Q: The target is a bacterial peptide-methionine (R)-S-oxide reductase, with this sequence: MKTFKQIILSFSLLLISANASELNWDKTQLKPLNYEEKRVILNKGTERAFTGKYDKFYEKGTYVCKQCGNPLYKSSSKFNSGCGWPAFDDEIDGAVKRVPDAWRTEIVCARCGGHLGHVFEGEGFTATNTRHCVNSISMEFIPETNHKK

The starting minibinder is: QSEEEKKTKERKKNRKEIEKIGEEYVPEDNKLIKELLSKAKDPEKLQEKIDKLYDVFNDLGNQPDITPEEWKKLHKELVESMKEAFEEVQKE

Structure prediction before any mutation:
Amino acid sequence: MKTFKQIILSFSLLLISANASELNWDKTQLKPLNYEEKRVILNKGTERAFTGKYDKFYEKGTYVCKQCGNPLYKSSSKFNSGCGWPAFDDEIDGAVKRVPDAWRTEIVCARCGGHLGHVFEGEGFTATNTRHCVNSISMEFIPETNHKK
Amino acid sequence: QSEEEKKTKERKKNRKEIEKIGEEYVPEDNKLIKELLSKAKDPEKLQEKIDKLYDVFNDLGNQPDITPEEWKKLHKELVESMKEAFEEVQKE
């Protein structure tokens, strides 16, 4: 049978892990946004087609939320849709929330609620049959660090 | 080939052509917008009108089965509408 100390230690580790996760983020840690970032991220505008810095960008790494830093997409899920915005066929698990938007489906950062763009199903571009159509300005790219050898 | 496979191939073909055309227009569109804003009596108001015009253009131009011909027509209407918005601002 486990001792009283072993039970308390296991419970304490669980509590510490959960509390640390919740305490590390709040709205006061959001990055300041310029006019165009506010128009898109906060007010749900759309970046002009074919103008975004990540539209024709295929470097290895991770795309994080511009406003809060939440990891959103891996470069391995990025593909060329030809639509004029960055396209991803899968999200980092739990990173993106879907919100009904009339005939479309809005996607937002699951952590801070910042507008990302829209998701489309059934277009046949890749095996997942899903296109996250994302504004470049809603994201920041973090390059993959090759530190092995 | 199924009808779904033929539609998917046509969609991909159209989007690839639209990508080429759209990328060719970007420098011209940026130059026009910069010129109109620099001449506007009220650049902030003109910028708001341009943003709204682009929201409509982006929405219509992102339709799954839009053709290159339809996309070009929408772009022509966008350009004309930006010039009309400029004239409206100048009359104020």
């Amino acid at each position: 049978m486990k001792t009283f100390k072993q039970i308390i230690l296991s419970f304490s580790l669980l509590l510490i892990s959960a509390n640390a996760s919740e305490l590390n983020w709040d709205k006061t840690q959001l990055k300041p946004l310029n006019y165009e970032e506010k128009r898109v991220i906060l007010n749900k505008g759309t970046e002009r087609a074919f103008t975004g810095k990540y539209d024709k960008f295929y470097e290895k790494g991770t795309y994080v939320c511009k406003q809060c830093g939440n990891p959103l997409y891996k470069s391995s899920s990025k593909f060329n849709s030809g639509c004029g915005w960055p396209a991803f066929d899968d999200e980092i698990d739990g990173a993106v929330k879907r919100v009904p938007d009339a005939w479309r489906t809005e996607i937002v950062c699951a952590r801070c609620g910042g507008h990302l763009g829209h998701v489309f199903e059934g277009e046949g571009f890749t095996a997942t049959n899903t296109r996250h159509c994302v504004n470049s300005i809603s994201m920041e790219f973090i390059p993959e660090t090759n530190h092995k050898k | 080939q199924s009808e779904e496979e033929k539609k998917t191939k046509e969609r991909k073909k159209n989007r690839k052509e639209i990508e080429k055309i759209g990328e060719e227009y970007v420098p011209e569109d940026n130059k026009l917008i910069k010129e109109l804003l620099s001449k506007a009596k009220d650049p902030e108001k003109l910028q708001e009108k341009i943003d709204k015009l682009y929201d409509v253009f982006n929405d219509l131009g992102n339709q799954p089965d839009i053709t290159p011909e339809e996309w070009k027509k929408l772009h022509k209407e966008l350009v004309e509408s930006m010039k009309e918005a400029f004239e409206e601002v100048q009359k104020e």

A: The structures and outcomes are all computer predictions, with each effect judged from the modelled interface and nothing measured in a lab.

Q: The first trial is T8I+D59E. In helix 1, the binder's T8 rests against the target's G124, and in helix 2, D59 forms a salt bridge with the target's R104. What happens?

A: Predicted affinity rises, and this becomes the running best. I8 still touches G124, while E59 keeps the bridge and gains packing and a hydrogen bond with the target's W103. Glutamate's extra reach may help, though the two mutations share the result.

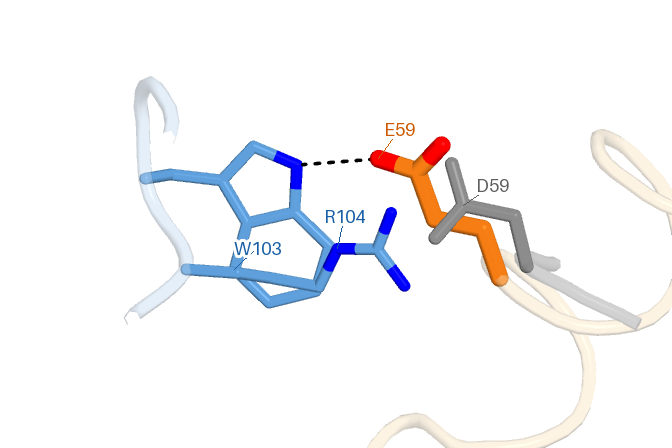
D59E beside the target's W103 and R104, with the old side chain gray, the new one orange and target residues blue. Here and below, any dashes link polar atoms that lie close in one sampled model; the discussion ignores those that don't recur across predictions.

Q: Next is N62D. The binder's N62, in helix 2, lies against the target's W85 and hydrogen-bonds to its R131.

A: Predicted affinity is about the same, so N62 stays. Aspartate makes a salt bridge with R131 and touches the target's F120 as well as W85. The cost of placing a charge among aromatic rings may offset the bridge.

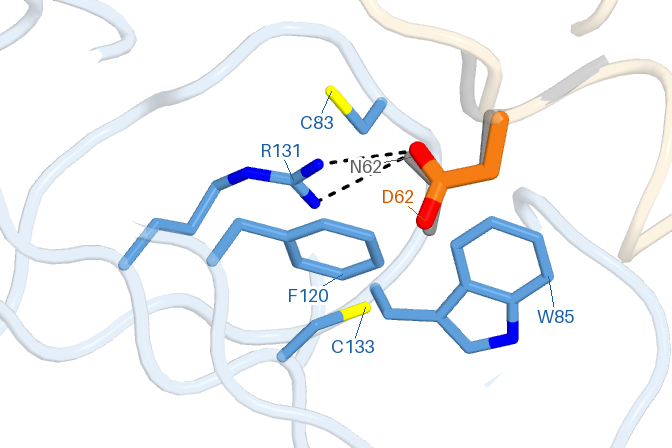
N62D with the target's W85, F120 and R131.

Q: What about N30D+Y54N+W71Y? N30 hydrogen-bonds to the target's R48, Y54 leans on that same arginine, and W71, in helix 3, sits against the target's F50.

A: The modelled interface improves, and all three are carried forward. D30 forms a salt bridge with R48, and N54 still touches R48 while hydrogen-bonding to the backbone of the target's T46. Y71 only grazes the target, and helix 1 loses a few contacts. The new polar pairings plausibly outweigh those losses, but no mutation is isolated.

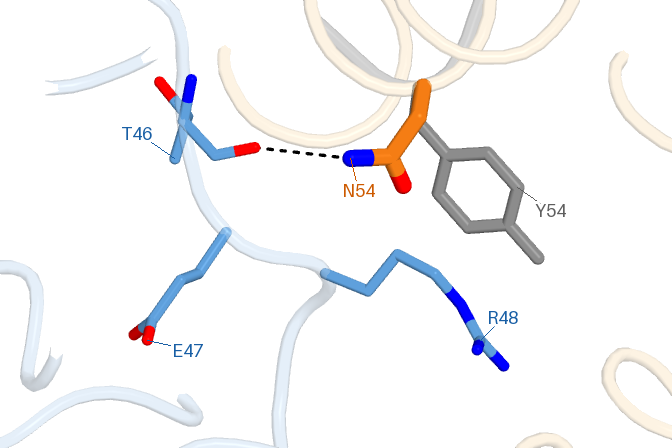
Y54N with the target's T46, E47 and R48.

Q: N62D comes up again, on this new running best. Here N62 touches the target's W85 and F120 and hydrogen-bonds to R131.

A: Predicted affinity holds steady, and the mutation is dropped. D62 keeps both aromatic contacts and bridges to R131, suggesting that a neutral partner serves this arginine about as well as a charged one.

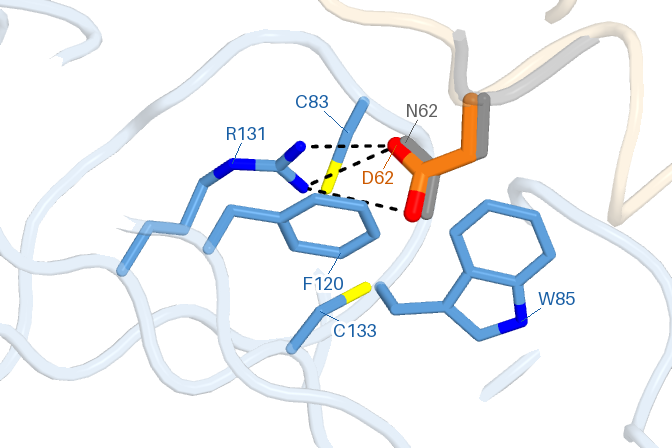
N62D among the target's W85, F120 and R131.

Q: And I8S+E23F? I8 contacts the target's G124, while E23, further along helix 1, lies on the target's F50 and pairs with its K56.

A: The modelled interface is essentially unchanged, so neither is kept. S8 hydrogen-bonds to the G124 backbone, and F23 packs against F50 and K56. That packing may compensate for the lost salt bridge.

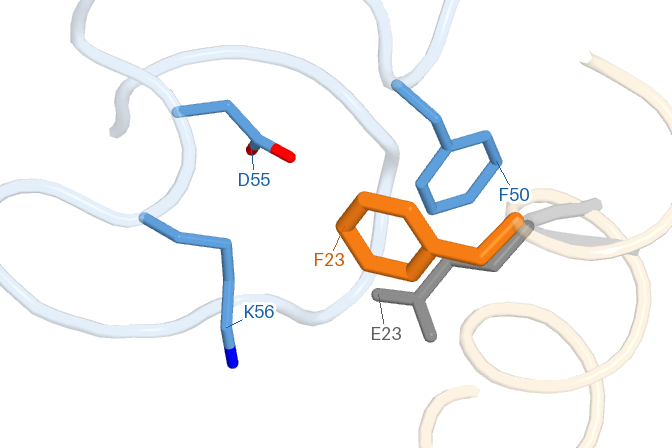
E23F with the target's F50, D55 and K56.

Q: Then comes E23M+Q63W. E23 has those same contacts, and Q63, in the loop after helix 2, touches the target's W103.

A: Predicted affinity stays level, and the running best stands. M23 lies against F50 and K56, and W63 against W103. Position 23 seems able to trade charge for hydrophobic contact, while the bigger side chain at 63 finds no new partner.

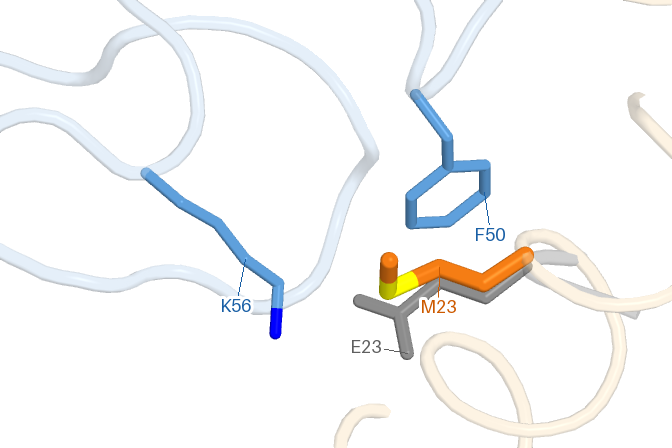
E23M with the target's F50 and K56.

Q: What does D29S do? The binder's D29, in helix 1, only brushes the target's R48.

A: Predicted affinity falls sharply, and D29 stays. S29 hydrogen-bonds to R48, but the binder's E23 loses contact with the target's F50, and V26 with the target's T51. The binder's R15 also comes near the target's like-charged R131. Removing an acid may shift how the helix sits, though D29's own slight contact does not explain so large a drop.

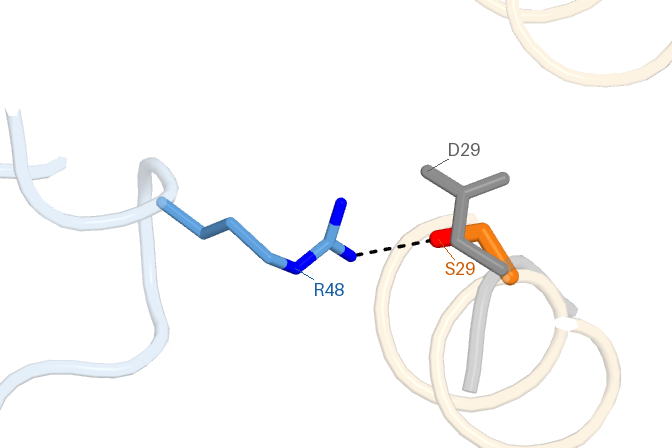
D29S beside the target's R48.

Q: Next is I8M+D30E. I8 rests on the target's G124, and D30 is salt-bridged to its R48.

A: This is predicted to weaken binding and is discarded. Both contacts survive, and the binder's D29 also bridges to R48, but Q63 leaves the target's W103. Longer, more flexible side chains may fit less well, though the contacts give no clear cause.

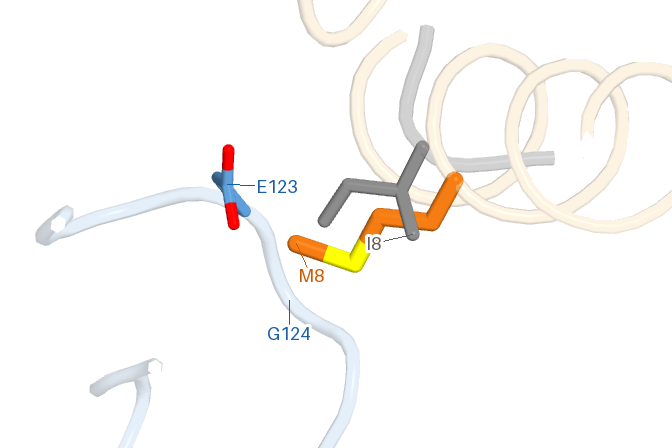
I8M with the target's E123 and G124.

Q: How about R11V+E19K, both in helix 1? R11 lies against the target's E123 and hydrogen-bonds to its backbone. E19 touches the target's F50 and G82 and pairs with its K56.

A: Predicted affinity is far lower, so neither is adopted. V11 loses E123 and just skims the target's F125. K19 keeps the packing but loses the bridge, putting a positive charge near K56. Either change could be costly.

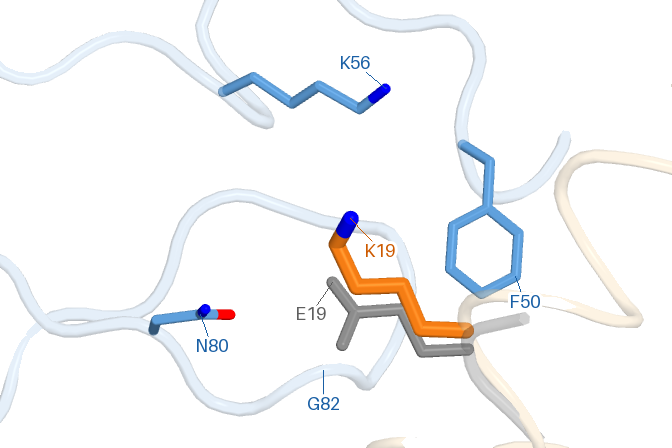
E19K with the target's F50, K56 and G82.

Q: Now R11S+E19D+E59D. R11 and E19 start with those same contacts, and E59 engages the target's W103 and R104.

A: The modelled interface deteriorates severely, and the running best remains. S11 has no lasting target contact, whereas D19 keeps its packing and bridge. D59 still pairs with R104 but loses W103; nearby, the binder's Q63 also loses W103, and N62 loses the target's F120. Shortening positions 11 and 59 looks the likelier cause.

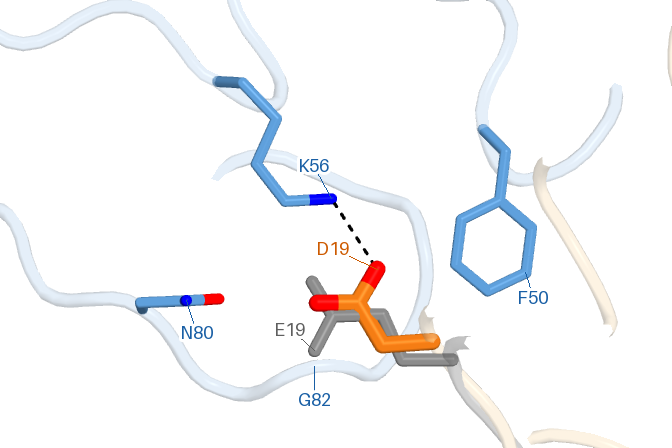
E19D with the target's F50, K56 and G82.

Q: What of K12R+R15E, also in helix 1? K12 hydrogen-bonds to the backbone of the target's G124 and lies along its F125. R15 touches the target's C83.

A: Predicted affinity falls, and both are rejected. R12 bonds to the backbone of the target's E123 instead, and E15 makes only glancing contacts. The binder's I8, R11 and N62 each lose packing, suggesting a poorer fit around the target's E123–F125 loop.

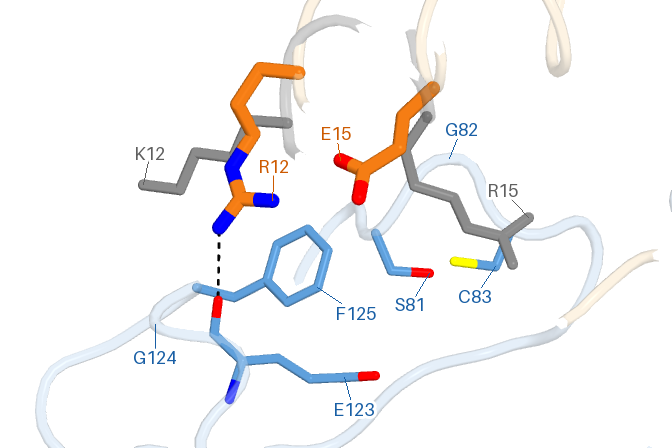
K12R and R15E with the target's C83, E123, G124 and F125.

Q: Next is N58S. In helix 2, N58 touches the target's T46 and W85 and hydrogen-bonds to the backbone of its E47.

A: This is predicted to strengthen binding, and it joins the running best. S58 keeps the T46 and W85 contacts but gives up the hydrogen bond. The contacts alone don't explain the gain; perhaps a smaller side chain fits this space more easily.

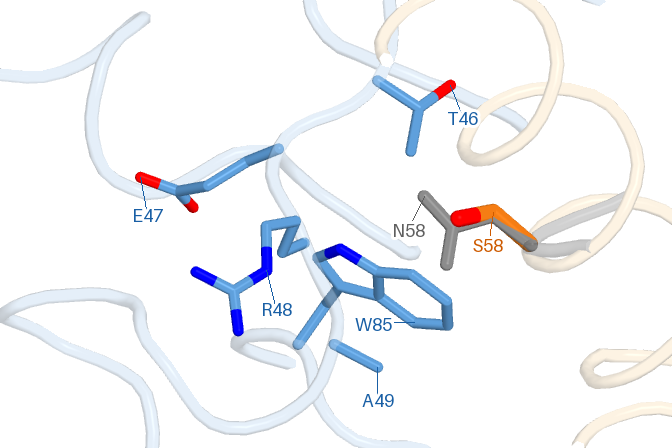
N58S with the target's T46, E47 and W85.

Q: And E19D by itself? E19 now lies against the target's F50, K56 and G82, bridging to K56.

A: Predicted affinity shows no real change, so E19 stays. D19 retains the bridge and the F50 and G82 contacts. Either acid appears to suit, which points to R11S or E59D as the problem in the earlier triple mutant.

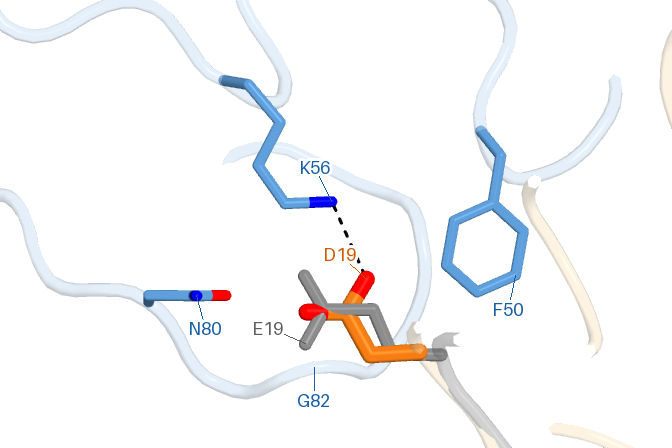
E19D near the target's F50, K56 and G82.

Q: What happens with K12P+Y71F? K12 contacts the target's G124 and F125, while Y71 lightly touches its A49 and F50.

A: Predicted affinity is lower, and the pair is dropped. P12 makes no stable contact, and the binder's I8, R11 and N62 again lose packing. F71 remains marginal. Proline is the likelier culprit, since it removes lysine's reach and tends to disrupt helices.

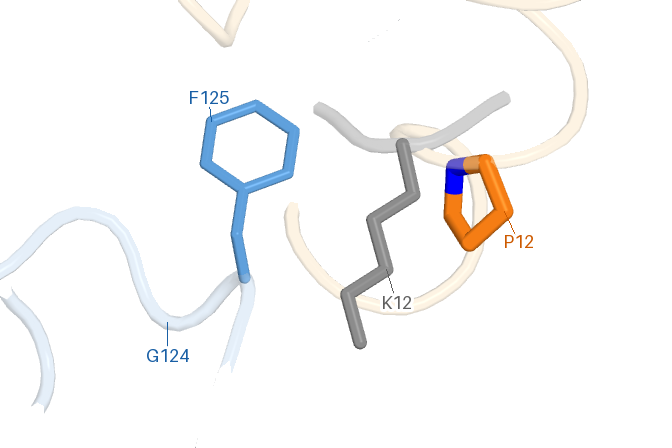
K12P with the target's G124 and F125.

Q: Then there is I8T+N54W+D55L. I8 touches the target's G124, and N54 its R48. The binder's D55 bridges to the target's R39 and contacts its G45. Both N54 and D55 hydrogen-bond to the target's T46 backbone.

A: The modelled interface deteriorates, so none is retained. T8 still touches G124, W54 lies on R48, and L55 meets G45 and T46. The R39 bridge and both backbone bonds are gone, and the binder's S58 loses T46. Hydrophobic packing probably cannot replace those polar contacts.

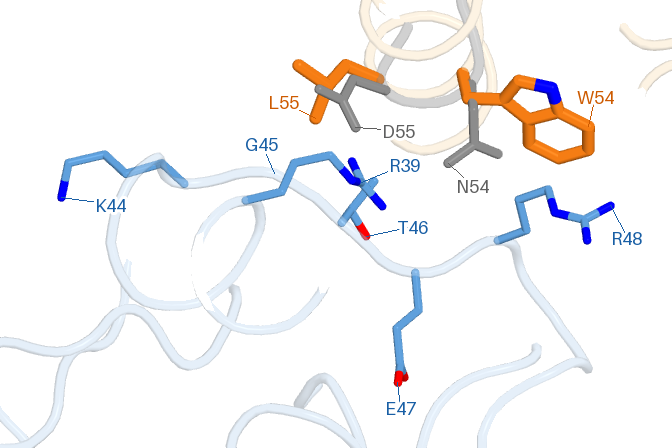
N54W and D55L with the target's R39, G45, T46 and R48.

Q: Which design is best overall?

A: The one carrying T8I+N30D+Y54N+N58S+D59E+W71Y. Its predicted affinity is far higher than the start's, and its interface is modelled with confidence. Its sequence is: QSEEEKKIKERKKNRKEIEKIGEEYVPEDDKLIKELLSKAKDPEKLQEKIDKLNDVFSELGNQPDITPEEYKKLHKELVESMKEAFEEVQKE

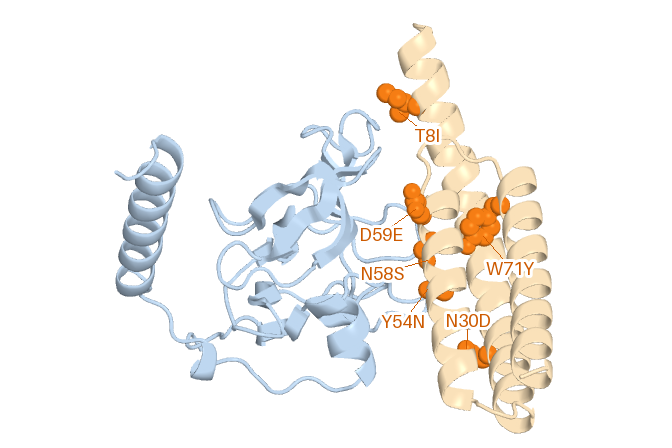
The final complex, with the target pale blue, the binder pale orange and side chains that differ from the start as orange spheres.

Q: What does this target want from a binder?

A: The predictions favor acids facing its basic residues: binder D29 and D30 near R48, D51 and D55 at R39, either acid at 19 for K56, and E59 reaching both R104 and W103. They also favor long, basic side chains at binder positions 11, 12 and 15, against the target's E123–F125 loop and C83. By the target's T46, compact polar N54 and S58 are preferred. Position 62 accepts asparagine or aspartate, and 23 appears to tolerate hydrophobic residues.

The clearest predicted liability is replacing D29 with serine. Other things to avoid, though seen only in combinations, are shortening 11 or 59, reversing the charge at 15 or 19, proline at 12, and hydrophobic replacements at 54 and 55.